Designing a minibinder against HolC

The surface this binder covers on HolC, the DNA polymerase III chi subunit of Nitrosococcus oceani, consists of a helix bearing acidic and aromatic side chains, the loop after it, a short strand and a second, acidic loop. The binder has 67 residues and meets this surface with two helices. All structures and binding effects here are computed predictions, not measurements.

Target sequence: MTKVDFYLLTSRQPQASKRFTCKLIEKVYRLGHQVYIQVEDQAQAQEMDDLLWTFRQGSFVPHALVNSEEATGTPVLIGYDGEPGGKLELLINLGAEVPAFFSRFQRVAEVIGPDETHRHAGRQRYRYYRDHGCSLETHELNF

Starting binder: MTKAEARARLKKLRADHKARLAEQKEIVRQIFRNGGDPEALDKAYADWVPYNSGVHDEESRLLAVLQ

Computed backbone of the complex, before any changes:
């Protein structure tokens, strides 16, 4: 049974959701787990890739695009039009819709910004996970 | 240092950071194309981390002048 965590952020700063996502990725990577980040398109994948290189002083998170040569053996993968392989531990969904393959993962993380459009869309995905029998937990963060 | 000088240096710092990131990505990509040698990857990351940290330090110094 897939466990889904919703992280509700309060910061309206640009990139707050992506910065939170980078911190979550780093934490999970340091615990020895594999992460798949679903984004919407190539532009978002490029943006996420750049942020993982630069987001924190001293940070090091090995990562790759899912359909690249670097993907084999890399614990953090970014995808938008591919499918995940390897260990299916954590899916972080940054896309508008729930990916069809979400149930293959042990855990899913949803990162929801504070504006009502994102909160409304997040409630739609919450219902989708609930209707598919997922265990759900919501965390409101001062981030 | 003047605020005008700090702005000019900040602009150059950010441009150089972006250019070096593009180079870093190409370095790592070539290592994987050549078989993914762990020592070469370790060296590439060992060069990047202190560089990126230094960019953050200098950016902080320049932003303090601009306040």

Each trial makes one or more replacements in the parent, the best design so far, and is compared with it.

Were the binder to carry F to Q at position 32, how would it fare against the parent? Result: predicted binding is about on par. In the first helix, glutamine rests against the target's E70 as phenylalanine did, so that contact seems not to need a ring. Elsewhere, binder S53 loses its hydrogen bond to target Q57. The parent stays.

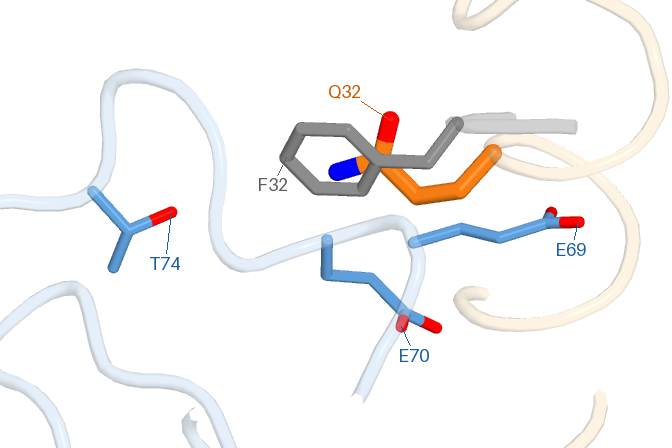
F to Q at position 32 beside target E69, E70 and T74, with the old side chain gray, the new one orange and target residues blue. Dashes in these pictures mark polar contacts in a single prediction; the text follows the consensus of the predictions, so the two can differ.

What happens to binding with V to R at position 28? Result: it is predicted to go up. This first-helix valine touched only the target's W53. Arginine keeps that contact, reaches E70 and hydrogen bonds to the backbone of H63, plausibly because its long stem can lie along a ring while its charged tip finds polar partners. Binder S53 also trades its hydrogen bond with target Q57 for one to the G58 backbone. This design becomes the parent.

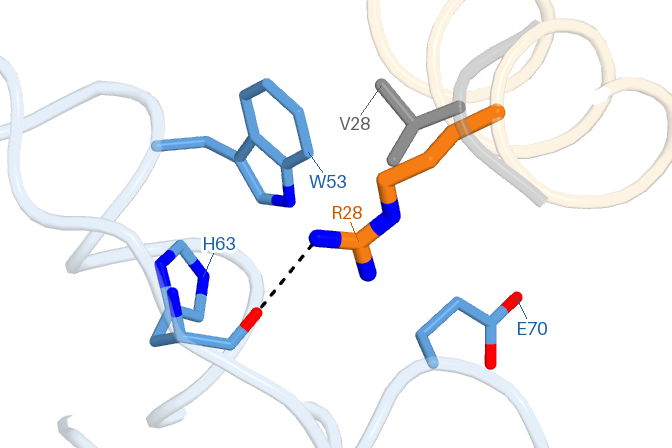
V to R at position 28, with target W53, H63 and E70.

If K to Y were made at position 25, would you expect a stronger or weaker binder? Result: far weaker, by prediction. From the first helix, lysine forms salt bridges with the target's D49 and D50 and leans on W53. With tyrosine, no reliable bound arrangement emerges, perhaps because the acids lose their positive partner. The parent keeps its lysine.

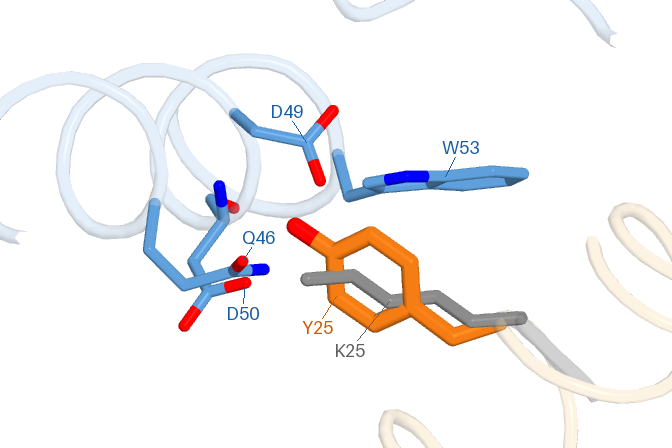
K to Y at position 25, laid onto the earlier design's pose, with target Q46, D49, D50 and W53.

How would a binder with N to S at position 52 and D to N at position 57 fare? Result: likely far worse than the parent, in the prediction. Both sit in the second helix, where N52 only grazes target W53, T54 and R56, and D57 hydrogen bonds to target Q57. The variant cannot be placed with confidence, and neither replacement can be blamed alone. Both are dropped.

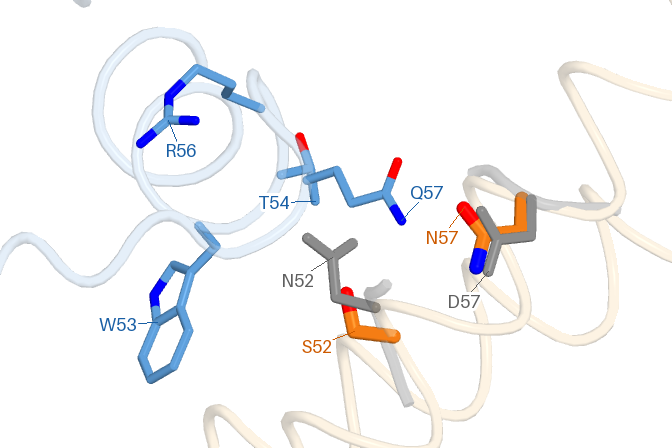
N to S at position 52 and D to N at position 57, laid onto the earlier design's pose, with target W53, T54, R56 and Q57.

What does K to H at position 25 do to binding? Result: predicted binding falls sharply, and the binder's placement is uncertain. Histidine is shorter than lysine and mostly uncharged at neutral pH, so it is probably a poor partner for the target's D49 and D50. The parent is unchanged.

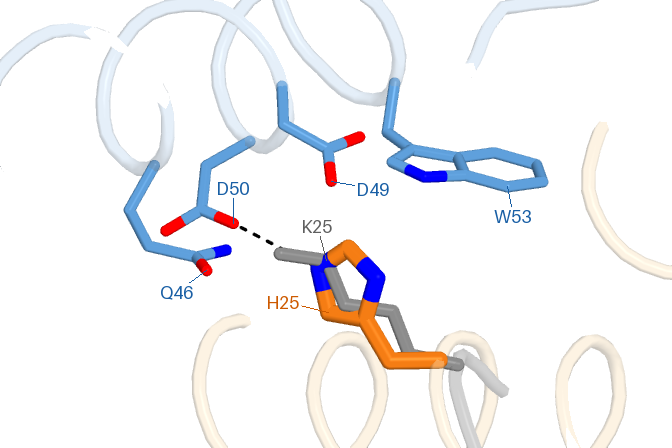
K to H at position 25, with target Q46, D49, D50 and W53.

Would K to L at position 25 make a stronger or weaker binder? Result: a much weaker one is predicted, again without a dependable pose. Leucine could in principle cover the target's W53, but it cannot form salt bridges, which suggests that a greasy side chain is not enough here. It is set aside.

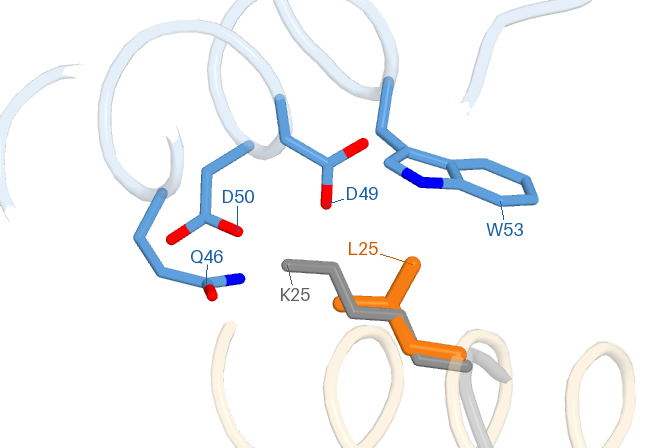
K to L at position 25, laid onto the earlier design's pose, with target Q46, D49, D50 and W53.

Were the binder to carry L to P at position 21 and N to Q at position 52, how would it compare? Result: far worse in the prediction, with no trustworthy placement. L21 lies against target D50 and W53, while N52 meets the target only lightly. Proline may disrupt the first helix, since it lacks a backbone NH, but N52 changes too, so the cause stays open. Neither is kept.

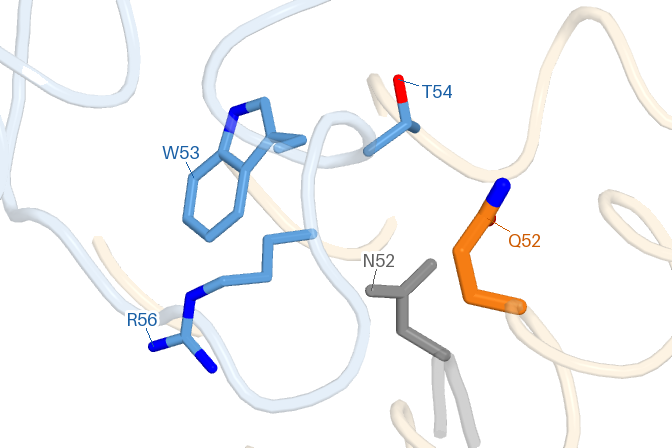
N to Q at position 52, with target W53, T54 and R56.

What happens to binding with K to V at position 25? Result: it is predicted to drop steeply, and no convincing complex forms. Valine is short and neutral, with nothing to offer the target's D49 and D50. Aromatic, polar and aliphatic replacements all do badly here, pointing to lysine's charge and reach as what they lack. The parent stands.

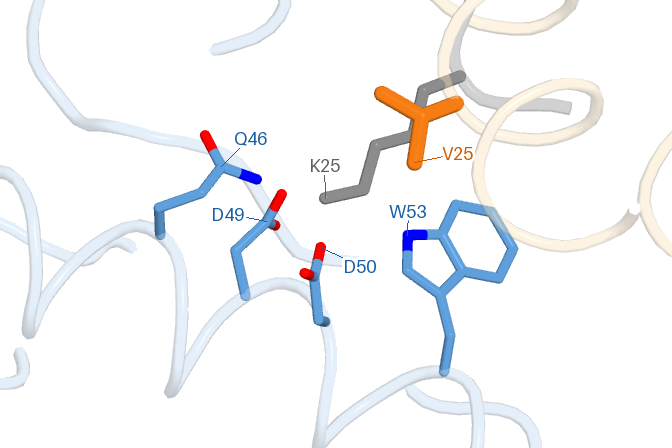
K to V at position 25, with target Q46, D49, D50 and W53.

If Q to V at position 24 and V to A at position 65 were made, would the binder be stronger or weaker? Result: much stronger, by prediction. Position 24, in the first helix, touches target W53 before and after, and a nonpolar valine may suit that ring better. Position 65, in the second helix, has no steady target contact either way. Binder V49 gains contact with target S59, and binder N52 a hydrogen bond to the T54 backbone. The credit cannot be divided, and both replacements enter the new parent.

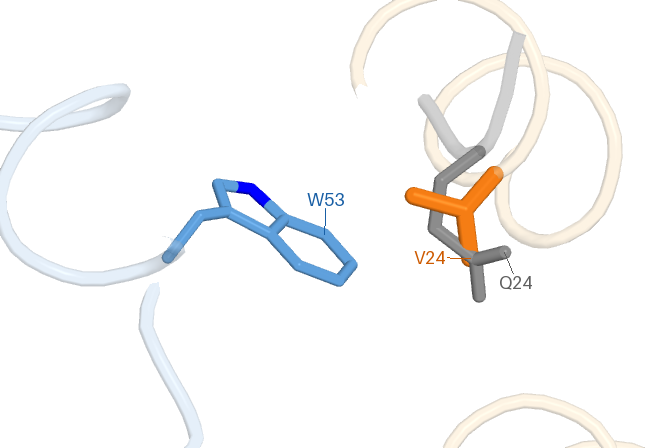
Q to V at position 24, with target W53.

How would the binder fare with P to V at position 50? Result: predicted to be better than the parent. Neither residue makes steady contact with the target, so contacts do not explain the gain. Removing a proline may steady the second helix between W48, V49 and N52, which do engage the target. The replacement is carried forward.

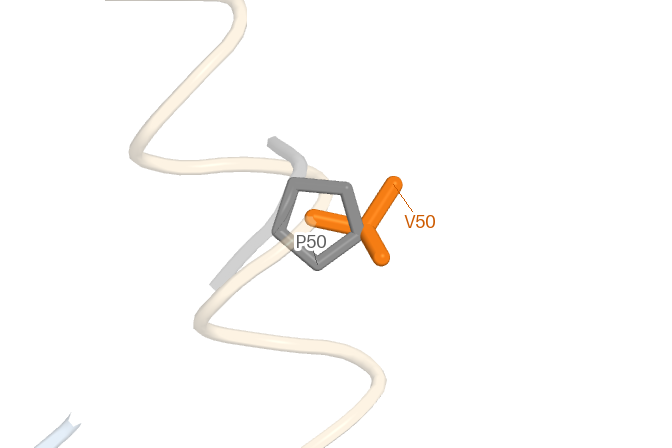
P to V at position 50, with no target residue close enough to be drawn.

What happens to binding with R to Y at position 28 and V to Q at position 49? Result: predicted binding goes far down. Tyrosine keeps target W53 but gives up E70 and the bond to H63. In the second helix, glutamine exchanges valine's fit against target G58, S59 and F60 for a hydrogen bond to the S59 backbone. Binder H56 gains contact with target R56, but binder N52 loses its backbone bonds to T54 and R56, and binder R33 its packing against E69. Either replacement could be responsible, and both are discarded.

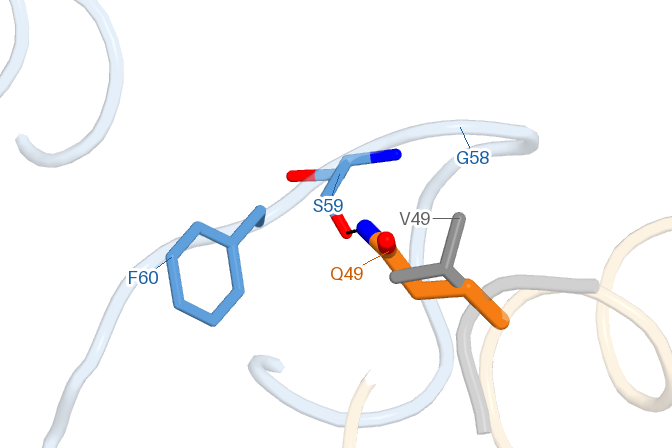
V to Q at position 49, with target G58, S59 and F60.

Would L to Q at position 21 with R to Y at position 33 give a stronger or weaker binder? Result: weaker, as modelled. Glutamine still touches target W53 and now hydrogen bonds to D50, while tyrosine, in the first helix, hardly reaches E69, where arginine had a salt bridge. Binder K25 loses its bridge to D50, and binder R28 and Y45 leave W53, although binder W48 gains target F60. These losses may outweigh the gains, but the replacements cannot be judged separately. The parent stays.

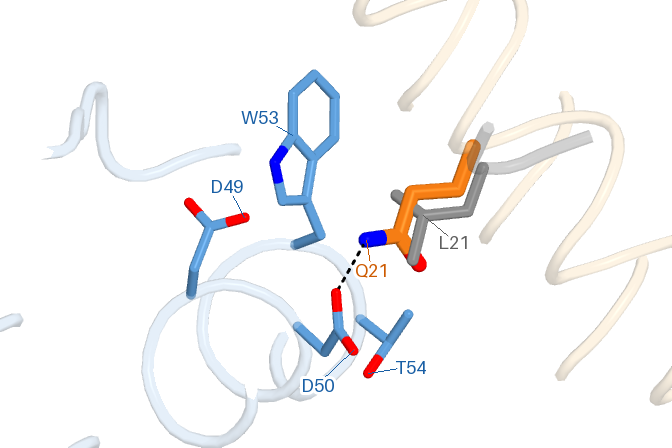
L to Q at position 21, with target D49, D50, W53 and T54.

Were the binder to carry D to Q at position 57, how would it fare? Result: likely on par with the parent, by prediction. Aspartate's hydrogen bond to target Q57 gives way to a glancing contact, so that bond appears to contribute little. The parent retains aspartate.

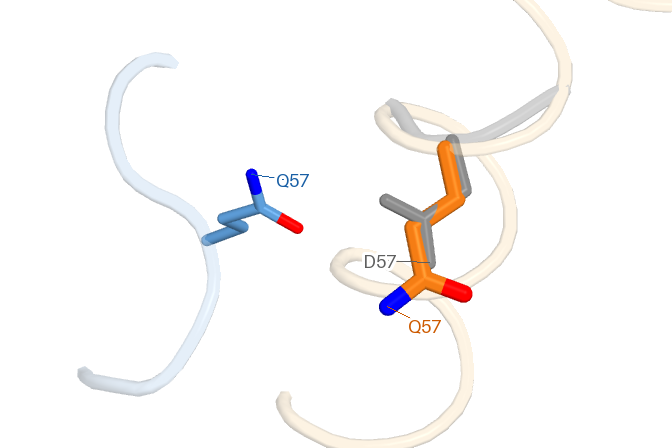
D to Q at binder position 57, with the target's Q57.

What does R to K at position 29 do to binding? Result: predicted binding stays about where it was. From the first helix, both side chains merely brush target E69 and E70, and both are positive, so little changes. Arginine remains.

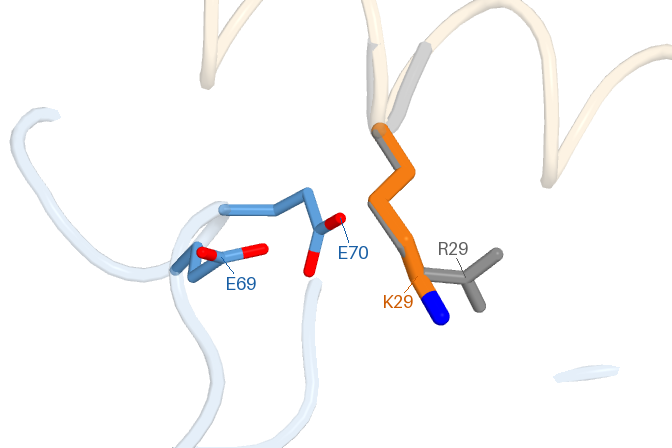
R to K at position 29, with target E69 and E70.

If R to V at position 28 and Y to R at position 45 were made, would you expect a stronger or weaker binder? Result: far weaker in the prediction. Valine touches target W53 and F60 but loses E70 and the H63 bond. At position 45, in the second helix, arginine keeps target F60 but loses tyrosine's contact with W53. Binder F32 moves from target E70 to P62, G73 and T74, while binder H17 loses T54 and binder L21 loses D50, suggesting a shifted binder. The earlier trial at position 28 implies that restoring valine costs something, but the share of position 45 is unknown. Neither is adopted.

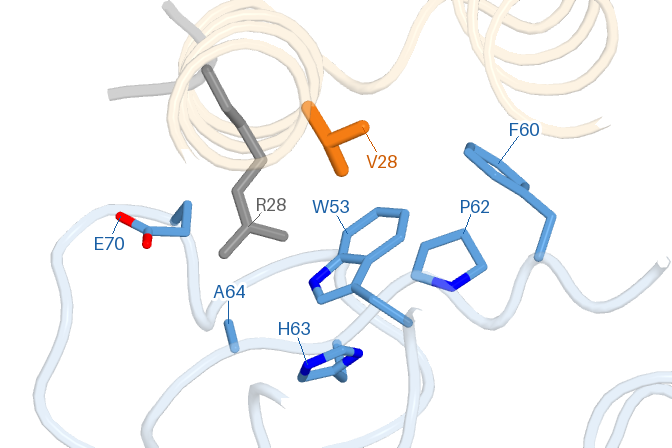
R to V at position 28, with target W53, F60, P62, H63, A64 and E70.

How would F to Y at position 32 fare against the parent? Result: about on par, as computed. Tyrosine keeps target E70, adds E69 and hydrogen bonds to the backbones of E70 and T72. Such bonds may merely replace ones to water, which would fit the similar outcome with glutamine. Phenylalanine stays.

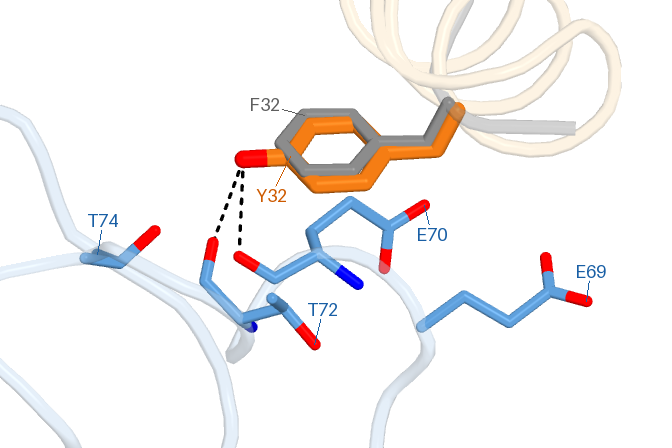
F to Y at position 32, with target E69, E70, T72 and T74.

The best design overall carries Q to V at position 24, V to R at position 28, P to V at position 50 and V to A at position 65. It is predicted to bind far better than the start, with a confidently modelled interface.

Final binder: MTKAEARARLKKLRADHKARLAEVKEIRRQIFRNGGDPEALDKAYADWVVYNSGVHDEESRLLAALQ

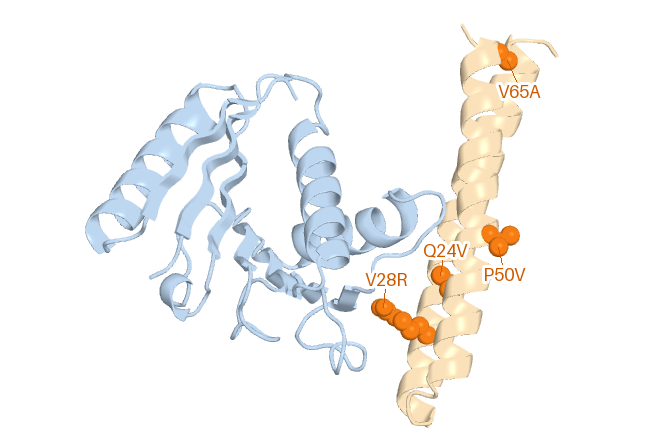
The final complex, with the target pale blue, the binder pale orange and side chains that differ from the start as orange spheres.

What, then, does this target want? The predictions favor surrounding its W53 with nonpolar surface, supplied by binder L21, V24, Y45, W48 and the stems of K25 and R28. They favor long, positive side chains along the acidic rim: above all lysine at position 25 for target D49 and D50, and arginine at position 28 for E70 and the H63 backbone. Binder R33 pairs with target E69, though it is never tested alone. In the second helix, the best design sets a small nonpolar V49 against target G58 to F60, while W48, N52, S53 and H56 hydrogen bond to the target's backbone.

The predictions also favor valine over proline at binder position 50, and tolerate the single replacements tried at positions 29, 32 and 57. They argue most clearly against a neutral residue at position 25. Replacing L21, R28, R33, Y45, V49 or N52 also calls for caution, although those predicted losses all come from paired replacements.